Q: What is the target, and where does the binder meet it? These are the starting sequences.

Target: MSPITRFGISMDSKLLNRFDKLISEQGYSNRSEAFRDLVRDRLVKEEWESEELETVGTITIIYDHHKRELAETIIDHQHHRYDSIISTLHVHLDVHNCLEVLAVKGKAKDIKKIADELISTKGVKHGKLVMTSTGENL

Binder: GKSEEKIFKLGNLLVILIARPVKDKDSPENKEILENDKEYYREKYRRFGVSEEDIEEFVKTLEELYEKYGAQGVAVINFFKRYR

Structure prediction before any mutation:
């Protein structure tokens, strides 16, 4: 519940005009709204560069459930990383393609390690870690 | 489409099955997916220390939902016990 602080920015006019056009196309109603989002995005990225800060993210993988070694690896990660997993969602896209989404919380280095291990597992066709924040420091 | 949900406490996990109809619920692939998933979930929940009785109740329910809605119409959600 911090009070609002106001400040001014000077900027090259050509750069600002390009920014105004972009944020209008993105649906922002004013510069302040867009700027706050940019600041938050940069702070979230900084949290990921800090190996010890707590953060949250999602790990999404596409894989074939029929591969026994892959299934065992996925189960093993969920069991051994129990403290870092909030929840998982598992759905079938078709007979050979499962979507699994893991919502995770923990130190950025641990989350990155979990994601790297899962995504690099033979049989995972595609995977992506999306980093975000607990929101506590934003 | 009509939907169903089933809720299980499997050891320290809260597991939710959410099912709704899909266009291809009667595809021949549905049975193959089911047999693989039965083995997958037996392995998973045994690893988490769940009793065989609770596992088989879950697997039977999964089979019923897959037959009624199709495998692609069923989502499995696991909530892990909250760490502090």
């Amino acid at each position: 519940m911090s009070p609002i602080t106001r400040f001014g920015i000077s900027m090259d006019s050509k750069l600002l005009n390009r920014f105004d056009k972009l944020i209008s196309e993105q649906g922002y109603s004013n510069r302040s709204e867009a700027f706050r989002d940019l600041v938050r995005d940069r702070l979230v990225k900084e949290e990921w560069e800090s190996e010890e800060l707590e953060t949250v993210g999602t790990i999404t993988i596409i894989y074939d459930h029929h591969k026994r070694e892959l299934a065992e690896t996925i189960i093993d990660h969920q069991h051994h990383r129990y403290d870092s997993i909030i929840s998982t969602l598992h759905v079938h896209l078709d007979v050979h393609n499962c979507l699994e989404v893991l919502a995770v919380k923990g130190k950025a280095k641990d989350i990155k390690k979990i994601a790297d291990e899962l995504i690099s597992t033979k049989g995972v066709k595609h995977g992506k870690l999306v980093m975000t924040s607990t929101g506590e420091n934003l | 489409g009509k939907s169903e949900e089933k809720i299980f406490k499997l050891g320290n996990l809260l597991v939710i099955l959410i099912a709704r109809p899909v266009k291809d619920k009667d595809s021949p692939e549905n049975k193959e997916i089911l047999e693989n998933d039965k083995e997958y979930y037996r392995e998973k929940y045994r690893r988490f220390g769940v009793s065989e009785e609770d596992i088989e109740e879950f697997v039977k329910t999964l089979e019923e939902l897959y037959e009624k809605y199709g495998a692609q119409g069923v989502a499995v959600i696991n909530f892990f016990k909250r760490y502090r």

A: It is a putative nickel-responsive regulator, possibly one domain of it. The site includes a helix bearing I75, H79 and Y82, a strand running from I86 to D94, and a loop with H65 and H66. The 84-residue minibinder lays its first helix across this surface and pairs its third strand with the target's strand. All structures and outcomes here come from computation, with no affinity measured.

Q: What does L14N/K44L/Y83K do to the starting binder?

A: It ranks about the same, so the start remains the working design. Strand position 14 makes no lasting contact either way. Helix residue L44 still packs against target I75 but no longer hydrogen-bonds to Q78. Loop residue K83 trades a hydrogen bond to target D83's backbone for packing.

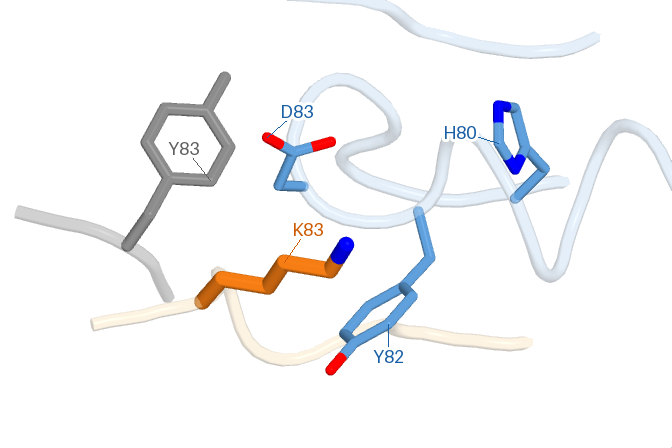
Y83K near target Y82 and D83, with the old side chain gray (overlaid on the new pose), the new one orange and target residues blue. Each close-up shows one of several predicted models, with close polar atoms joined by dashes; the description keeps to bonds found in a majority of the models.

Q: What about F80V, in the third strand?

A: Predicted affinity is essentially unchanged, and F80 stays. Valine loses touch with target T88 but keeps the packing on Y82 and I85 and the backbone pairing with I86, so the ring seems dispensable.

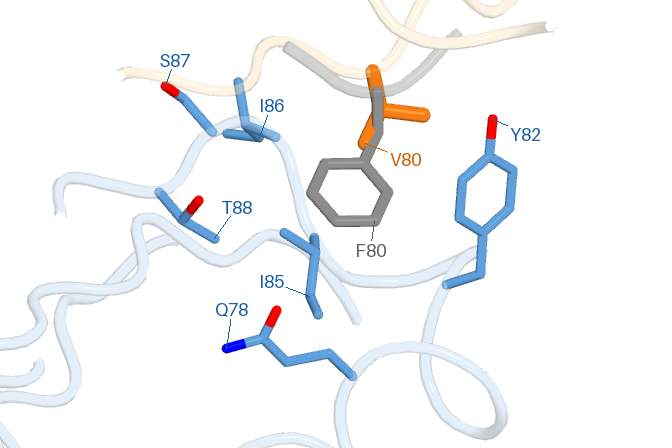
F80V beside target Y82, I85, I86 and T88.

Q: And R47H/Q72S/K81Y?

A: This variant ranks lower and is dropped. On the helix, H47 loses arginine's salt bridge to target D76. In the loops, S72 loses glutamine's hydrogen bond to target L93's backbone, while Y81 keeps the backbone bond to target Y82. Either shortened side chain could be responsible.

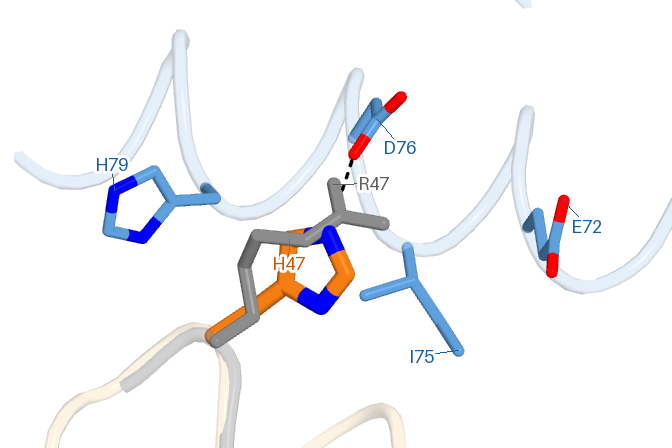
R47H with target I75, D76 and H79.

Q: How does F79D fare?

A: The ranking hardly moves, and F79 is retained. This strand residue rests on target S87, which aspartate only grazes, suggesting that the contact contributes little.

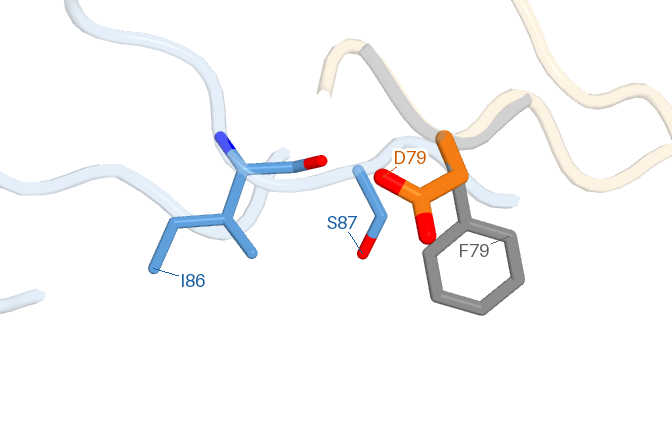
F79D next to target I86 and S87.

Q: And its neighbor, with N78H?

A: That replacement is predicted to strengthen binding and enters the working design. Histidine keeps the backbone pairing with target T88, loses asparagine's additional hydrogen bond there, and gains a backbone bond involving target S87. This exchange does not clearly explain the gain.

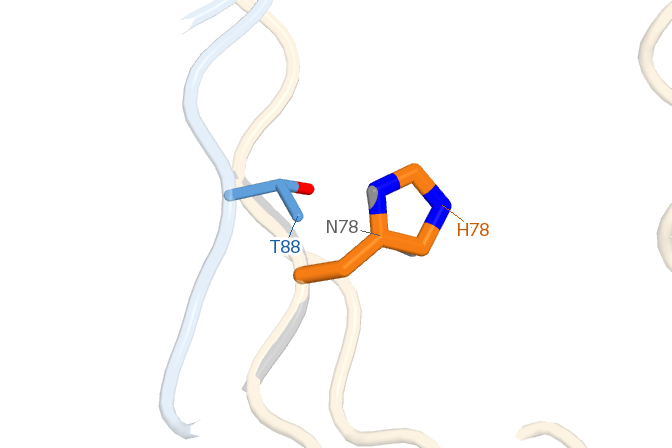
N78H opposite target T88.

Q: What comes of E43L/Y66F/V76I?

A: Predicted affinity is higher, and all three carry forward. Helix residue L43 removes a negative charge near target E72, plausibly easing repulsion. F66, on the second helix, only brushes target H92, as tyrosine did. I76 preserves the strand pairing with target H90. No replacement can be credited alone.

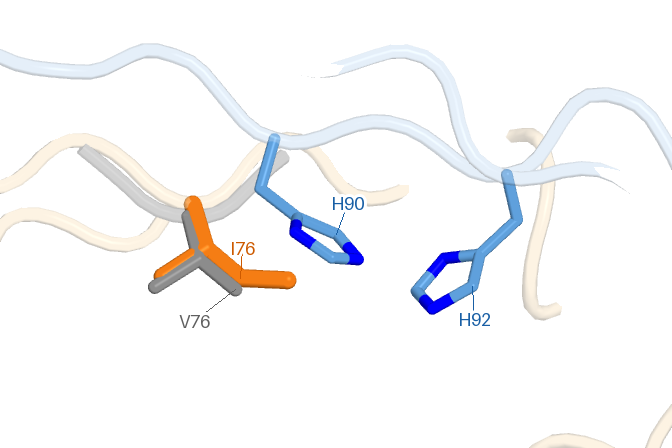
V76I near target H90 and H92.

Q: What about N36L/Q72E/F79Y?

A: It ranks level with the working design and is not adopted. Helix residue L36 gives up a hydrogen bond to target H66 and packs against both H65 and H66. E72 loses the bond to target L93, and Y79 shifts from target S87 to I86. Losses and gains may cancel.

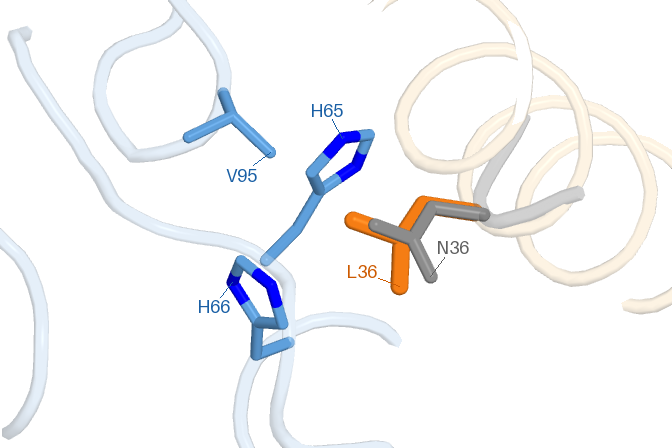
N36L beside target H65, H66 and V95.

Q: And D37S/H78N, which restores the asparagine?

A: This ranks higher and becomes the working design. On the helix, serine keeps aspartate's hydrogen bond to target H65 but lets go of H92. Binder Y41 now bonds to that histidine, binder Y40 packs on target H90, and binder K44 forms a salt bridge with target E100. N78 regains its additional bond to target T88. Since histidine ranked higher at 78 earlier, the smaller residue at 37 is the likelier cause, perhaps by making room for its neighbors.

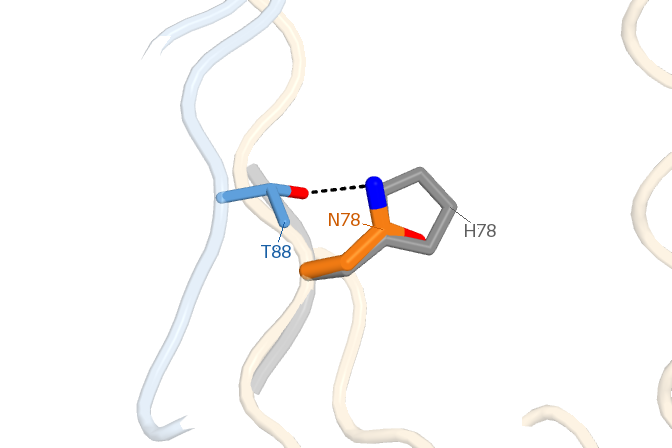
H78N opposite target T88.

Q: How does E29S/A71I/K81Q compare?

A: Predicted affinity is lower, so it is set aside. Helix residue S29 removes a like charge near target D94 but also stops packing against it. In the loops, I71 scarcely reaches target H92, like alanine, and Q81 keeps the backbone bond to target Y82. These contacts leave the cause unclear.

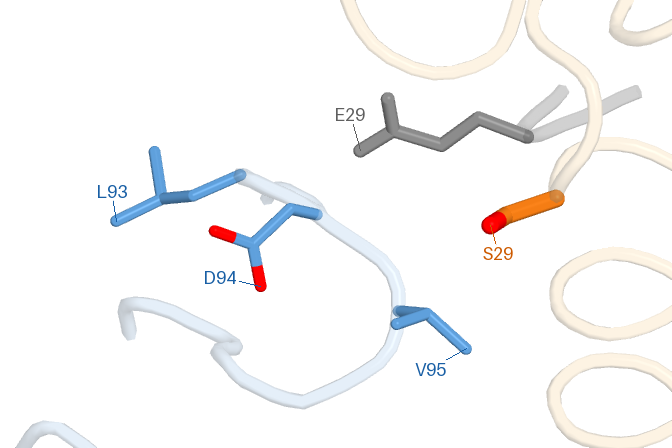
E29S with target L93, D94 and V95.

Q: What happens with F48R, on the first helix?

A: It is predicted to weaken binding, and F48 stays. The ring lies against target I75, Q78, H79 and Y82, whereas arginine retains only Y82. A flexible, charged side chain apparently covers this patch less well.

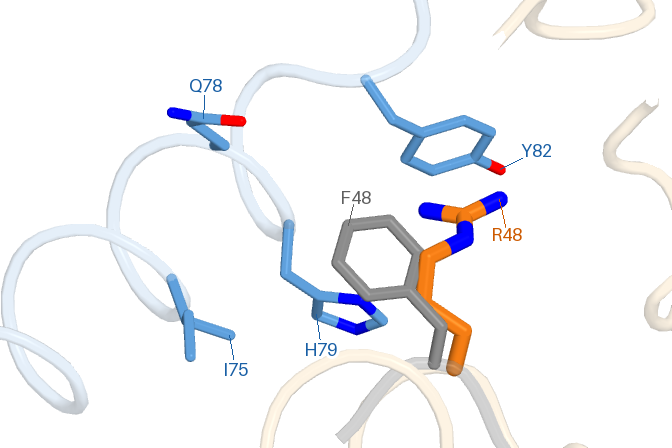
F48R facing target I75, Q78, H79 and Y82.

Q: And K44D/A75I/N78L?

A: This variant ranks far lower and is discarded. D44 gains a hydrogen bond to target H79 but loses the salt bridge to E100, whose charge it now shares. On the strand, I75 presses on target L89 where alanine made little contact, and L78 keeps only the backbone pairing with target T88. Charge reversal and crowding are both plausible causes.

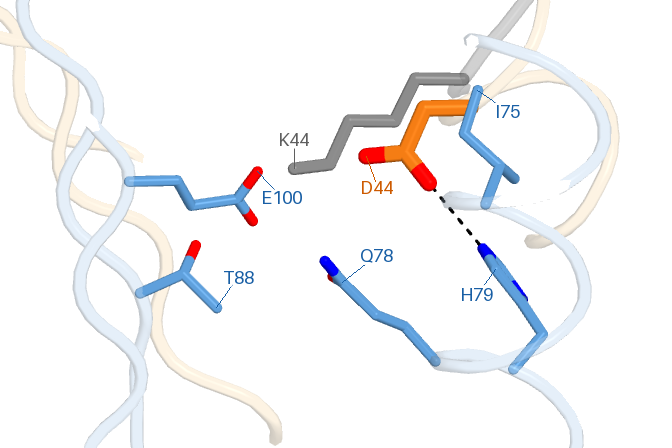
K44D among target I75, H79 and E100.

Q: What about F80L/R82K?

A: Predicted affinity is lower, and neither is kept. L80 still touches target Y82 but loses I85, T88 and the backbone pairing with I86. Loop residue K82 has no persistent contact, whereas arginine lay near the like-charged target K105. Valine preserved the pairing at 80 without penalty, so its loss may matter more than the ring's.

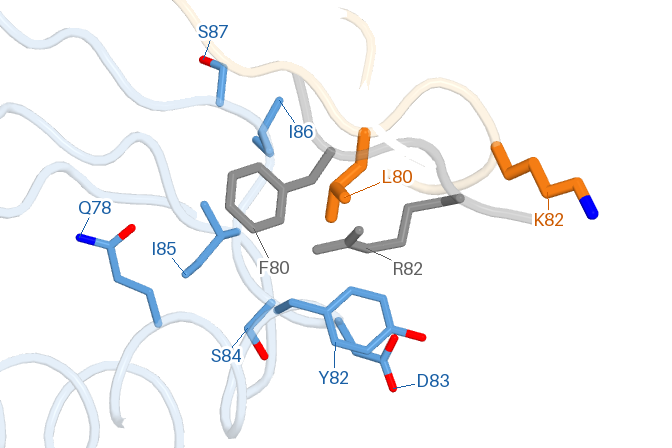
F80L/R82K near target Y82, I85 and I86.

Q: How does S37Q/A75L/R82Y do?

A: It ranks much lower, leaving the working design in place. Q37 bonds to target H92 as well as H65, while binder Y41 loses H92 and binder K44 loses target E100. L75 now packs on target V91, and binder Y82 on the target's own Y82. Added bulk at 37 or 75 may disturb the fit.

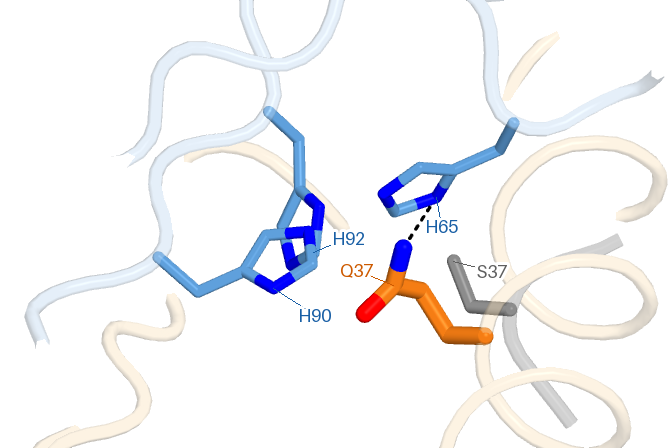
S37Q with target H65, H90 and H92.

Q: And S37E alone?

A: It is predicted to weaken binding greatly, so serine stays. Glutamate hydrogen-bonds to target H65, H90 and H92, yet binder Y40, Y41 and K44 lose their respective contacts with target H90, H92 and E100. The longer, charged side chain seems to gain bonds at its neighbors' expense.

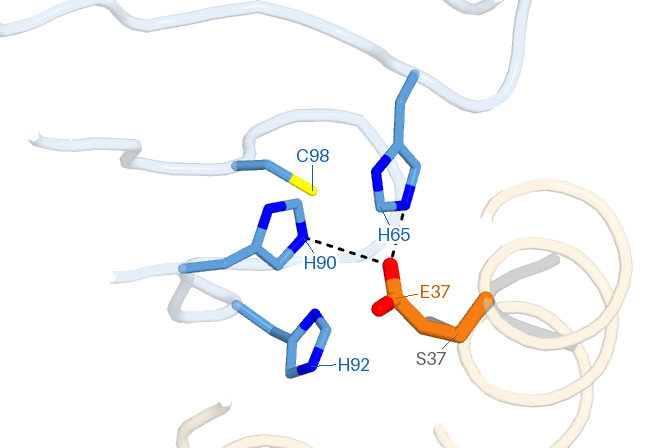
S37E among target H65, H90 and H92.

Q: What does N12I/V74H do?

A: Predicted affinity is far lower, and the pair is rejected. Loop residue I12 loses asparagine's backbone hydrogen bond to target Y82, and binder F48 also leaves that tyrosine. Strand residue H74, like valine, only skims target H90 and H92. The contacts do not readily explain so large a fall.

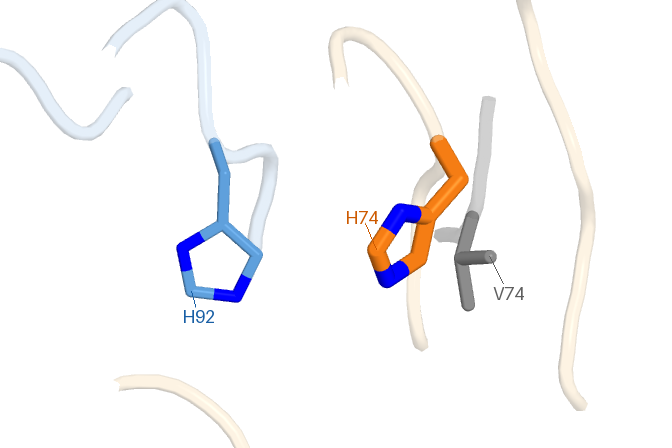
V74H near target H92.

Q: And S37H/Q72H?

A: The variant ranks far lower and is not carried forward. H72 keeps glutamine's contacts with target L93. H37 bonds to target H65, H90 and H92, while binder Y41 again loses H92. The resemblance to glutamate points toward excess size at 37, though this pair does not isolate it.

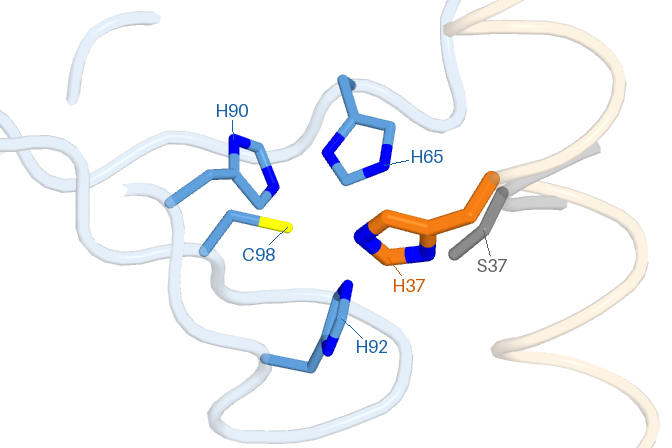
S37H among target H65, H90 and H92.

Q: What about Y40W/Y41H/F48L, all on the first helix?

A: Together they are predicted to weaken binding, so the working design stands. W40 packs more widely, reaching target I74, but loses tyrosine's hydrogen bond to target Y63. H41 rests on target H90 instead of bonding to H92. L48 abandons most of the ring's patch, echoing arginine, although any of these could contribute.

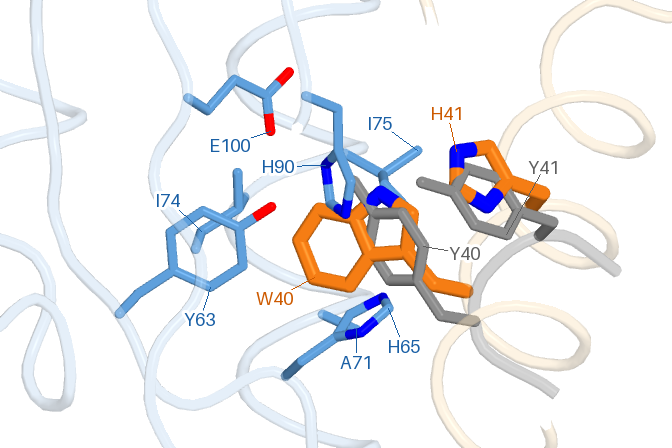
Y40W/Y41H with target Y63, H65, I74, I75 and H90.

Q: Which design is best overall?

A: The one carrying D37S/E43L/Y66F/V76I, with N78 restored. It ranks far higher than the start, and its interface is predicted with confidence.

Final binder: GKSEEKIFKLGNLLVILIARPVKDKDSPENKEILENSKEYYRLKYRRFGVSEEDIEEFVKTLEELFEKYGAQGVAIINFFKRYR

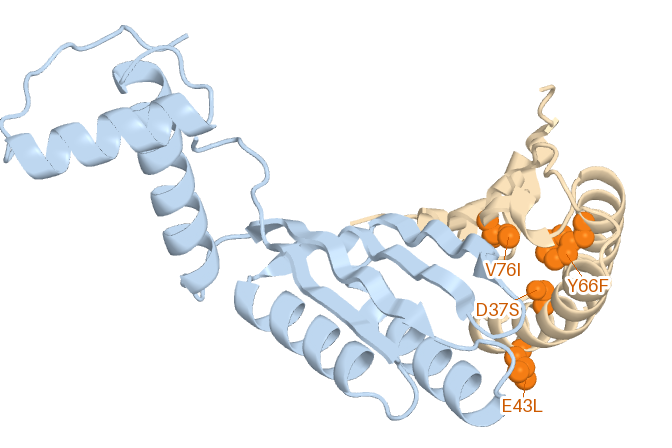
The final complex, with the target pale blue, the binder pale orange and side chains differing from the start as orange spheres.

Q: What does this target want from a binder?

A: The predictions favor a helix covering the target's helix and histidines, beside a strand whose positions 76, 78 and 80 pair with target H90, T88 and I86. On the binder's helix, they favor a small serine at 37 and an aromatic ring at 48. With less certainty, since these changed only in combinations, they favor hydrogen-bonding tyrosines at 40 and 41, an uncharged residue at 43 near target E72, and positive side chains at 44 and 47 for target E100 and D76.

On the strand, position 79 is tolerant, 80 accepts valine, and the preference at 78 may depend on its surroundings. The predictions argue against large side chains at 37 and arginine at 48, and more tentatively against an acid at 44 or added bulk at 74 and 75. Extra hydrogen bonds to the target's histidines are no advantage in these models when neighboring contacts are lost.